# Reading a minibinder's interface with fumarate hydratase

The target is fumarate hydratase, or possibly one domain of it, from a Candidatus Bathyarchaeota archaeon. Enzymes of this kind interconvert fumarate and malate.

Target sequence: MGACKHILWLTKEYRLKTPLKKDEIIRLNVGDVLYVSGEVFTSRDRTQSLILKSRDKLPISLQGLIEFHAGPIVRSKNSGWEVVSIGPTTSFRMENSEYDFIREMRVAGVIGKGGMGSKTRNACKEFKAFYGILPGGAAAFLSKKIERILGVYWLEELGVPEAMWHLKVQDLGPIIVAIDSLGNDIYDSLRERVSGNLSRLLQEV

The site includes a loop from Leu8 to Thr11, strand residues Val33, Tyr35 and Ile176, loops carrying Pro135 and Pro174, and helices bearing Phe141 and Ile186 to Arg193.

The starting binder, a helical protein of 76 residues: MSAKEEIVKMMIEAIKKGDKESLYILIEVLPIDDEDKEALKELAKEGKYKEFFEKLEEAAGDKEGFIKNVLKKYLQ

Folding the sequences together gives this model.
């Protein structure tokens, strides 16, 4: 992991368009920075459960798209909706169903907040997907990356935060790859560093 | 807006919110030496954020004041 300290102060950066192909996904490594353009959809735990149960009525193909663990704040406009604010929700709430979701819907990736568990790592490895995080400060900047709302599904049944919002985005990010398609996990690096430092980090949470 | 600027903006927002987990992740992904990453984490733990950004500037080799300019832009 070389450092470009003098001229190029950069992380590795990828700019990709959905639907993502497997050869694009497998190049991503933990710690890479990703910007995504194209189609993204929101999903929280009630959304995800409904999608899995009602997959034969799914209004769009999710293959190669990005699942965004988020509930947006929106407002009405003449011909639809506008995103006022959008930021990630805690992804670990979806840990128990994420493996099945990735397997069944064939999303290219999942973005959210915080770490995920072994089921999600196994899904990323087995199905060649990634998990990315948008750090907690990202919400302030993300609404500008939403180009438009393509649709909303189950709004009446689930309400605004839990509805599935289908979004067109431009350079959504910076997304930090937290789990890559080999199943490596950025939180494993943090947990397994020098034991004294790791103990202090865990106590601060 | 560049990825560098957006990463520094996210650090500023994480500091404002007291979100140390996000700040440590942002430090961890920097292309700098592990010793510098640990120094930044200790400064953040101690709340010494002026020294944090000075150390970040040094560790990243920012000789053109990029980090200072982002701070001026987003701390007002």
């Amino acid at each position: 992991m070389g450092a470009c300290k003098h001229i190029l102060w950069l992380t590795k950066e990828y700019r990709l368009k959905t639907p993502l192909k497997k050869d694009e996904i497998i190049r991503l490594n933990v710690g890479d920075v990703l910007y995504v353009s194209g189609e993204v959809f929101t999903s929280r735990d009630r959304t995800q459960s409904l999608i899995l149960k009602s997959r034969d009525k799914l209004p769009i193909s999710l293959q190669g798209l990005i699942e965004f663990h988020a509930g947006p704040i929106v407002r009405s406009k003449n011909s639809g909706w506008e995103v006022v604010s959008i930021g990630p929700t805690t992804s670990f709430r979806m840990e128990n169903s994420e493996y099945d979701f990735i397997r069944e819907m064939r999303v290219a990736g999942v973005i959210g907040k915080g770490g995920m568990g072994s089921k999600t790592r196994n899904a990323c490895k087995e199905f060649k997907a990634f998990y990315g995080i948008l750090p907690g400060g990202a919400a302030a900047f993300l609404s500008k990356k939403i180009e438009r709302i393509l649709g909303v599904y189950w709004l009446e049944e689930l309400g605004v935060p839990e509805a599935m919002w289908h979004l067109k985005v431009q350079d959504l990010g910076p997304i930090i790859v937290a789990i890559d398609s080999l199943g490596n996990d950025i939180y494993d690096s943090l947990r397994e560093r020098v034991s004294g430092n790791l103990s202090r980090l865990l106590q601060e949470v | 807006m560049s990825a560098k600027e957006e990463i520094v903006k996210m650090m500023i927002e994480a500091i404002k919110k007291g979100d140390k987990e996000s700040l440590y992740i942002l430090i961890e992904v920097l292309p700098i030496d592990d010793e510098d990453k640990e120094a930044l984490k200790e400064l953040a733990k101690e709340g010494k954020y002026k020294e944090f950004f000075e150390k970040l500037e040094e560790a990243a080799g920012d000789k053109e004041g990029f980090i200072k300019n982002v701070l001026k832009k987003y701390l007002q």

Every structure and binding effect described here is computed, with nothing measured. Each step makes one or more swaps in the running best and is compared with it.

## Step 1: S22D

What does S22D do in the binder's second helix?

Result: The design ranks about level, and the swap is not kept. Like serine, aspartate rests against the target's Pro135 and hydrogen-bonds to the Gly136 backbone, so either small polar residue seems to serve.

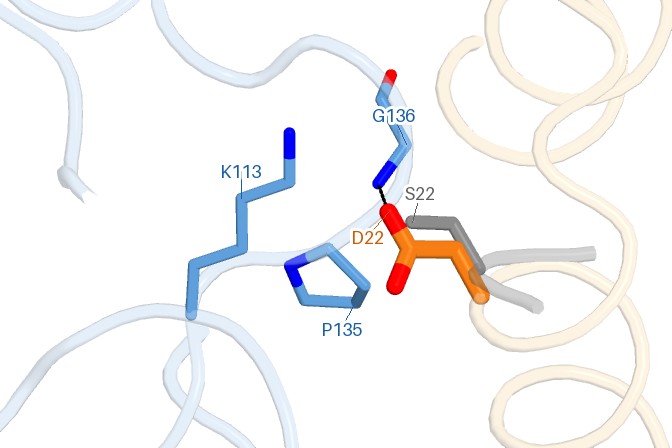
S22D beside target Lys113, Pro135 and Gly136, with the old side chain gray, the new one orange and target residues blue. In every panel, a dashed line is a polar contact in that particular model; only those that persist from model to model count as bonds in the text.

## Step 2: E6T

How does E6T fare in the first helix?

Result: It scores below the running best. Binder Glu6 hydrogen-bonds to the target's Tyr35, forms a salt bridge with Lys145 and touches Pro174. Threonine, shorter and uncharged, keeps only the Pro174 contact, and binder Ala3, Ile7 and Met10 each lose a contact too.

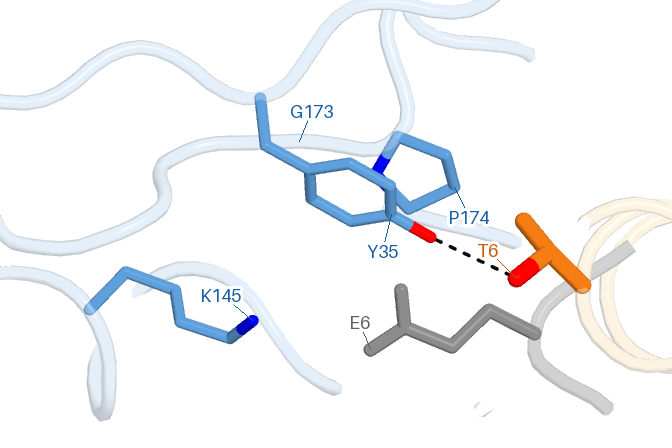
E6T with target Tyr35, Lys145, Gly173 and Pro174.

## Step 3: E6R

What if E6R reverses the charge there?

Result: A weaker binder is expected. The complex cannot be modelled reliably, so the new contacts are unknown. Arginine may be repelled by the target's Lys145, and it cannot accept Tyr35's hydrogen bond as glutamate can.

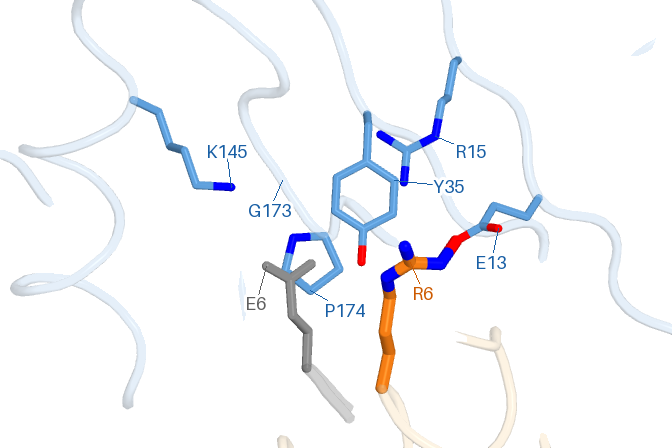
E6R with target Glu13, Arg15, Tyr35, Lys145, Gly173 and Pro174.

## Step 4: K20Q and E38W

What follows from K20Q in the second helix together with E38W in the third?

Result: The pair ranks lower. Binder Lys20 has no lasting target contact, while Glu38 forms a salt bridge with the target's Arg193, which tryptophan cannot do. That loss may matter, but the variant's placement is uncertain and neither swap is tested alone.

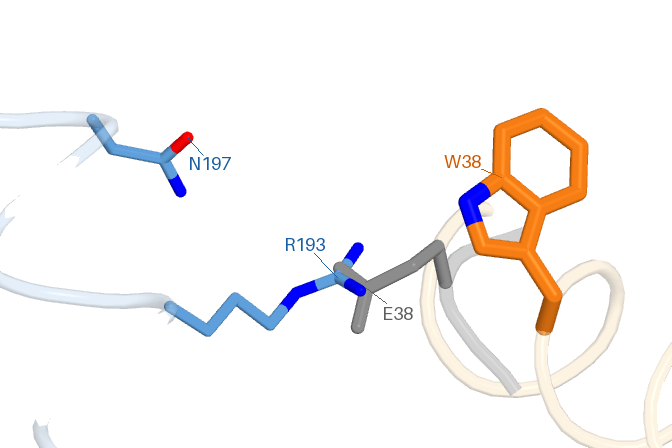
E38W with target Arg193 and Asn197.

## Step 5: E6L

How does a hydrocarbon side chain, through E6L, compare with glutamate?

Result: Leucine scores below it, with no dependable binding arrangement. It can form neither the hydrogen bond to the target's Tyr35 nor the salt bridge to Lys145, suggesting that nonpolar contact alone is not enough here.

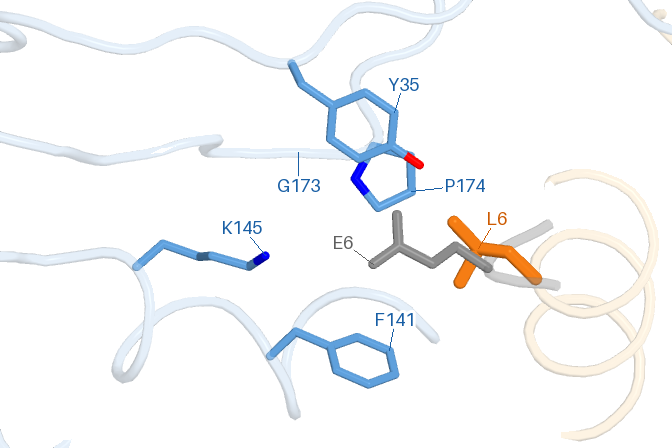
E6L with target Tyr35, Phe141, Lys145, Gly173 and Pro174.

## Step 6: K4Y

What happens when K4Y puts an aromatic ring in the first helix?

Result: This design is expected to be a much weaker binder. Binder Lys4 lies against the target's Trp9, where a flexible, positively charged side chain can suit the ring. Tyrosine may be too rigid or bulky, though the modelled complex is too uncertain to say.

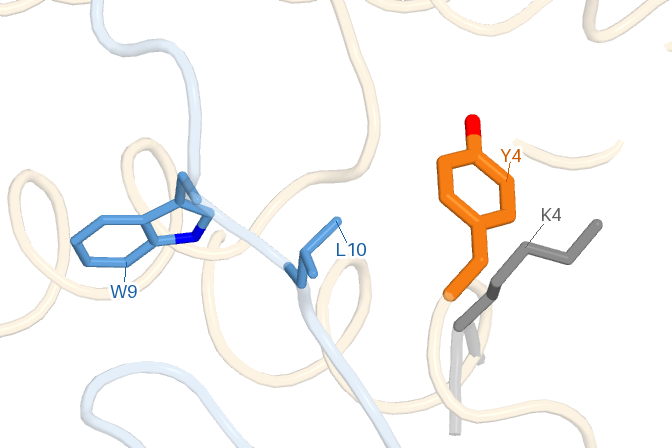
K4Y with target Trp9 and Leu10.

## Step 7: P31N

What does P31N change in the loop after the second helix?

Result: The design ranks higher and becomes the running best. Binder Pro31 touches only the target's Leu10. Asn31 keeps that contact, adds one with Trp9, and forms a backbone-to-backbone hydrogen bond with Trp9. Binder Val29 gains a similar bond with the target's Thr11.

Proline has no backbone NH and restricts the chain's shape, so replacing it probably lets the two backbones pair.

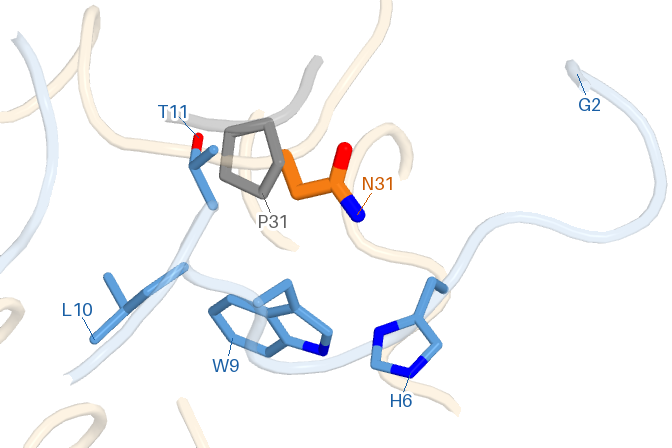
P31N with target Gly2, His6, Trp9, Leu10 and Thr11.

## Step 8: E28Q

What comes of removing a charge from the second helix with E28Q?

Result: The ranking is essentially unchanged, and Glu28 stays. Glutamine gives up the salt bridge with the target's Arg193 and leans on Ile186 instead. Either the bridge contributes little or the new contact makes up for it.

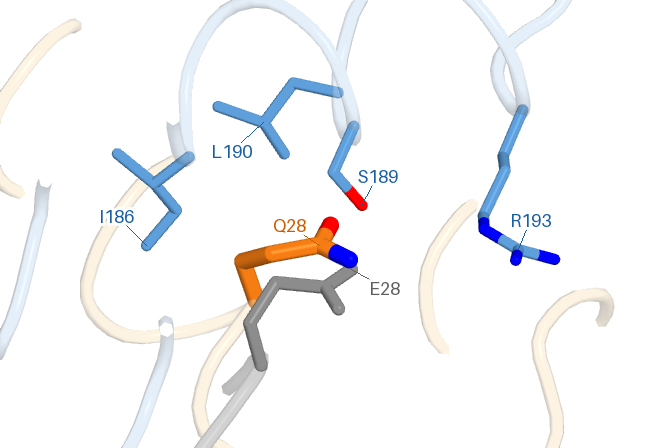
E28Q with target Ile186, Ser189, Leu190 and Arg193.

## Step 9: S22V and A60V

How do S22V and, in the fourth helix, A60V fare together?

Result: They score below the running best. Binder Val60 meets the target's Trp9, as alanine does. Val22, however, loses serine's hydrogen bond to the Gly136 backbone and only grazes Pro135, while binder Glu21 loses its bond to the target's Tyr187. Since aspartate is tolerated at 22, lost polarity is a plausible cause, but A60V cannot be ruled out.

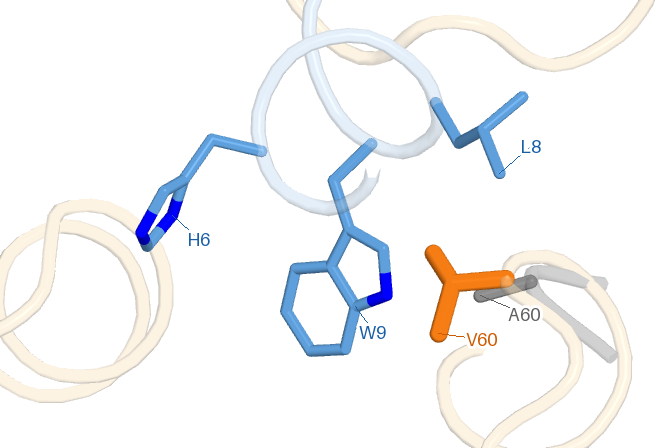
A60V with target His6, Leu8 and Trp9.

## Step 10: V29T

What does V29T do at the end of the second helix?

Result: It is expected to be a stronger binder and is carried forward. Threonine resembles valine in shape but carries a hydroxyl. Binder Thr29 keeps the backbone pairing with the target's Thr11 and adds further hydrogen bonding to that residue. It still touches Ile176 and trades Gly31 for Val33.

Binder Ala3 and Ile7 also gain contacts, while Met10 and Ile25 give some up. The fit seems to suit a residue that is partly polar and partly nonpolar.

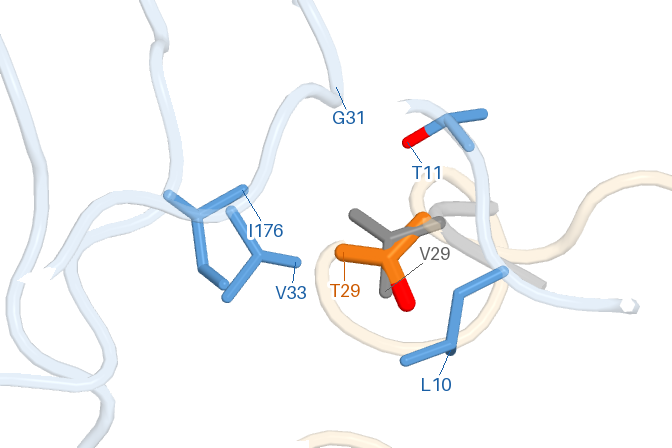
V29T with target Leu10, Thr11, Gly31, Val33 and Ile176.

## Step 11: K9E and E38M

What happens with K9E in the first helix plus E38M?

Result: This combination ranks lower. Binder Lys9 lies against the target's Phe141, which glutamate hardly reaches. Met38 loses the salt bridge with Arg193 and finds no stable partner. Either loss could be responsible; as in step 4, position 38 does not change alone.

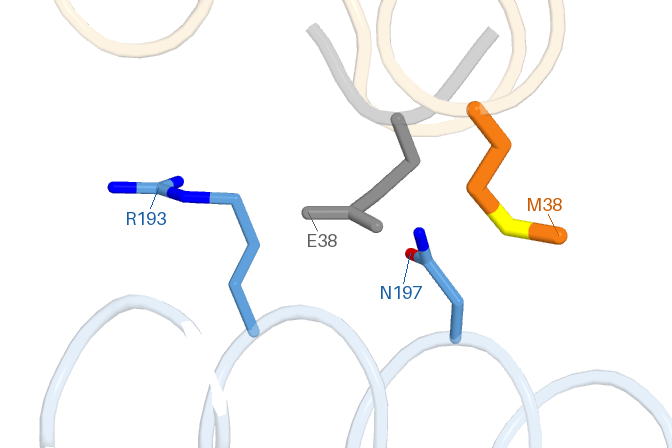
E38M with target Arg193 and Asn197.

## Step 12: E6D and K17R

What do two charge-preserving swaps in the first helix, E6D and K17R, bring?

Result: The design scores above the running best and replaces it. Binder Asp6 keeps glutamate's hydrogen bond to the target's Tyr35 and its contacts with Tyr35 and Pro174. The Lys145 salt bridge is already absent before this step.

Arg17 settles against the target's Gly137, whereas lysine only brushes Gly136. Binder Met10 and Ile25 regain target Pro135 and Leu190 respectively, though Ile7 leaves Pro174. Neither swap can take the credit alone.

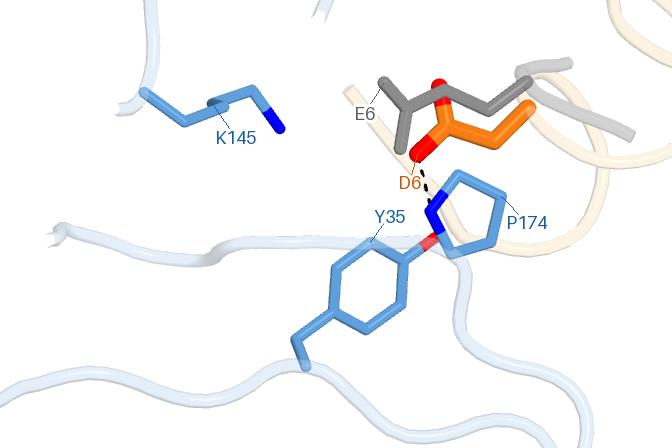
E6D with target Tyr35, Lys145 and Pro174.

## Step 13: M10D

What is the effect of M10D in the middle of the first helix?

Result: A weaker binder is expected. Binder Met10 reaches across the target's Pro135, Ala138, Phe141 and Pro174, while aspartate touches only Gly136. Binder Arg17 and Ser22 shift to bond with the Pro135 backbone, but that apparently cannot offset putting a short, charged side chain on a nonpolar patch.

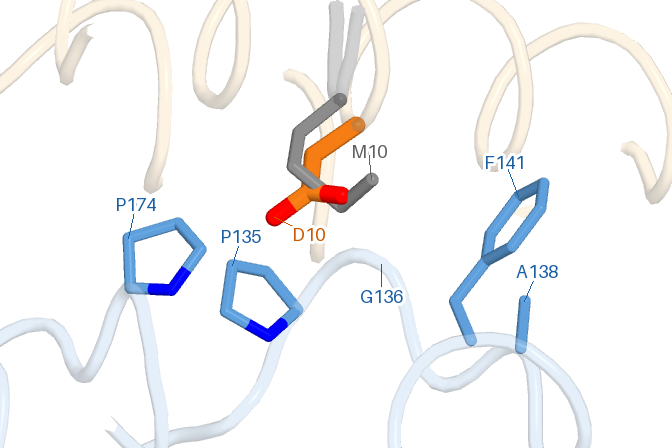
M10D with target Pro135, Gly136, Ala138, Phe141 and Pro174.

## Step 14: L26T

How does L26T play out in the second helix?

Result: Threonine ranks lower than leucine. Binder Leu26 sits against the target's Pro135, whereas Thr26 only skims Pro135 and Ile176. Nearby contacts rearrange, with binder Met10 losing the target's Phe141. The smaller, more polar residue probably leaves this space underfilled.

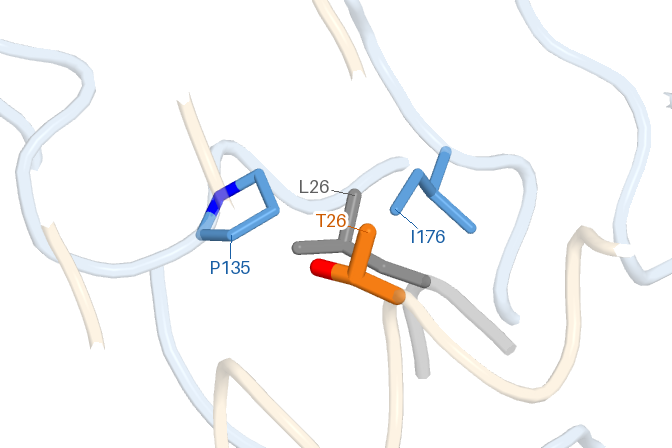
L26T with target Pro135 and Ile176.

## Step 15: D19L

What does D19L do in the loop between the first two helices?

Result: It scores far below the running best. Leucine makes fuller contact with the target's Gly136 than aspartate does, yet binder Met10, Arg17 and Tyr24 lose target Pro174, Gly137 and Leu190 respectively. These changes do not clearly explain so large a drop. Aspartate often stabilizes the start of a helix, so Asp19 may support the binder's own shape.

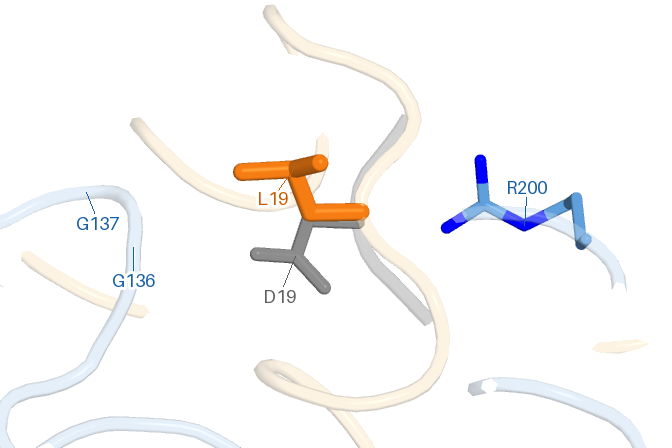
D19L with target Gly136, Gly137 and Arg200.

## The best design

The design from step 12 is the overall best, carrying E6D, K17R, V29T and P31N. It ranks far higher than the start, and its interface is predicted with confidence.

Final sequence: MSAKEDIVKMMIEAIKRGDKESLYILIETLNIDDEDKEALKELAKEGKYKEFFEKLEEAAGDKEGFIKNVLKKYLQ

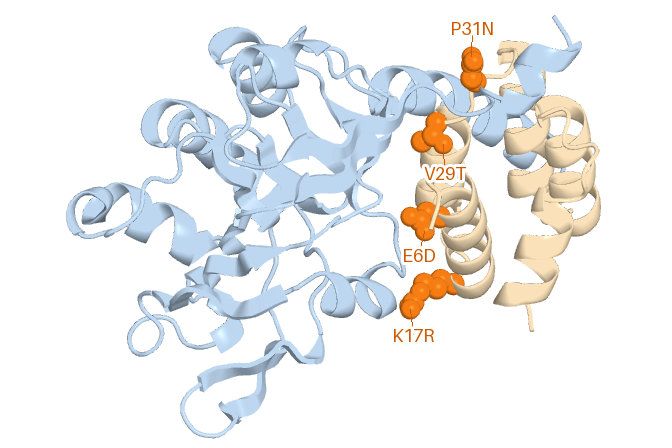
The whole final complex, with the target pale blue, the binder pale orange and side chains that differ from the start as orange spheres.

## What this target wants

Along the target's Trp9 to Thr11, the predictions favor backbone pairing, with asparagine over proline at binder position 31 and threonine over valine at 29. Beside Trp9, they strongly prefer lysine to tyrosine at binder position 4.

Around the target's Pro135, they favor sizeable nonpolar side chains, binder Met10 and Leu26, over short polar ones. Binder Ile25 covers the neighboring target surface of Ile176, Ile186, Tyr187 and Leu190, though it is never varied.

Facing the target's Tyr35, binder position 6 does best with an acid; threonine, arginine and leucine are disfavored. Serine or aspartate suits position 22, by the target's Gly136 backbone. Support for binder Lys9, Arg17 and Glu38 comes only from paired swaps, while the charge at 28 appears optional. Finally, the predictions favor keeping binder Asp19 over leucine, even though it hardly meets the target.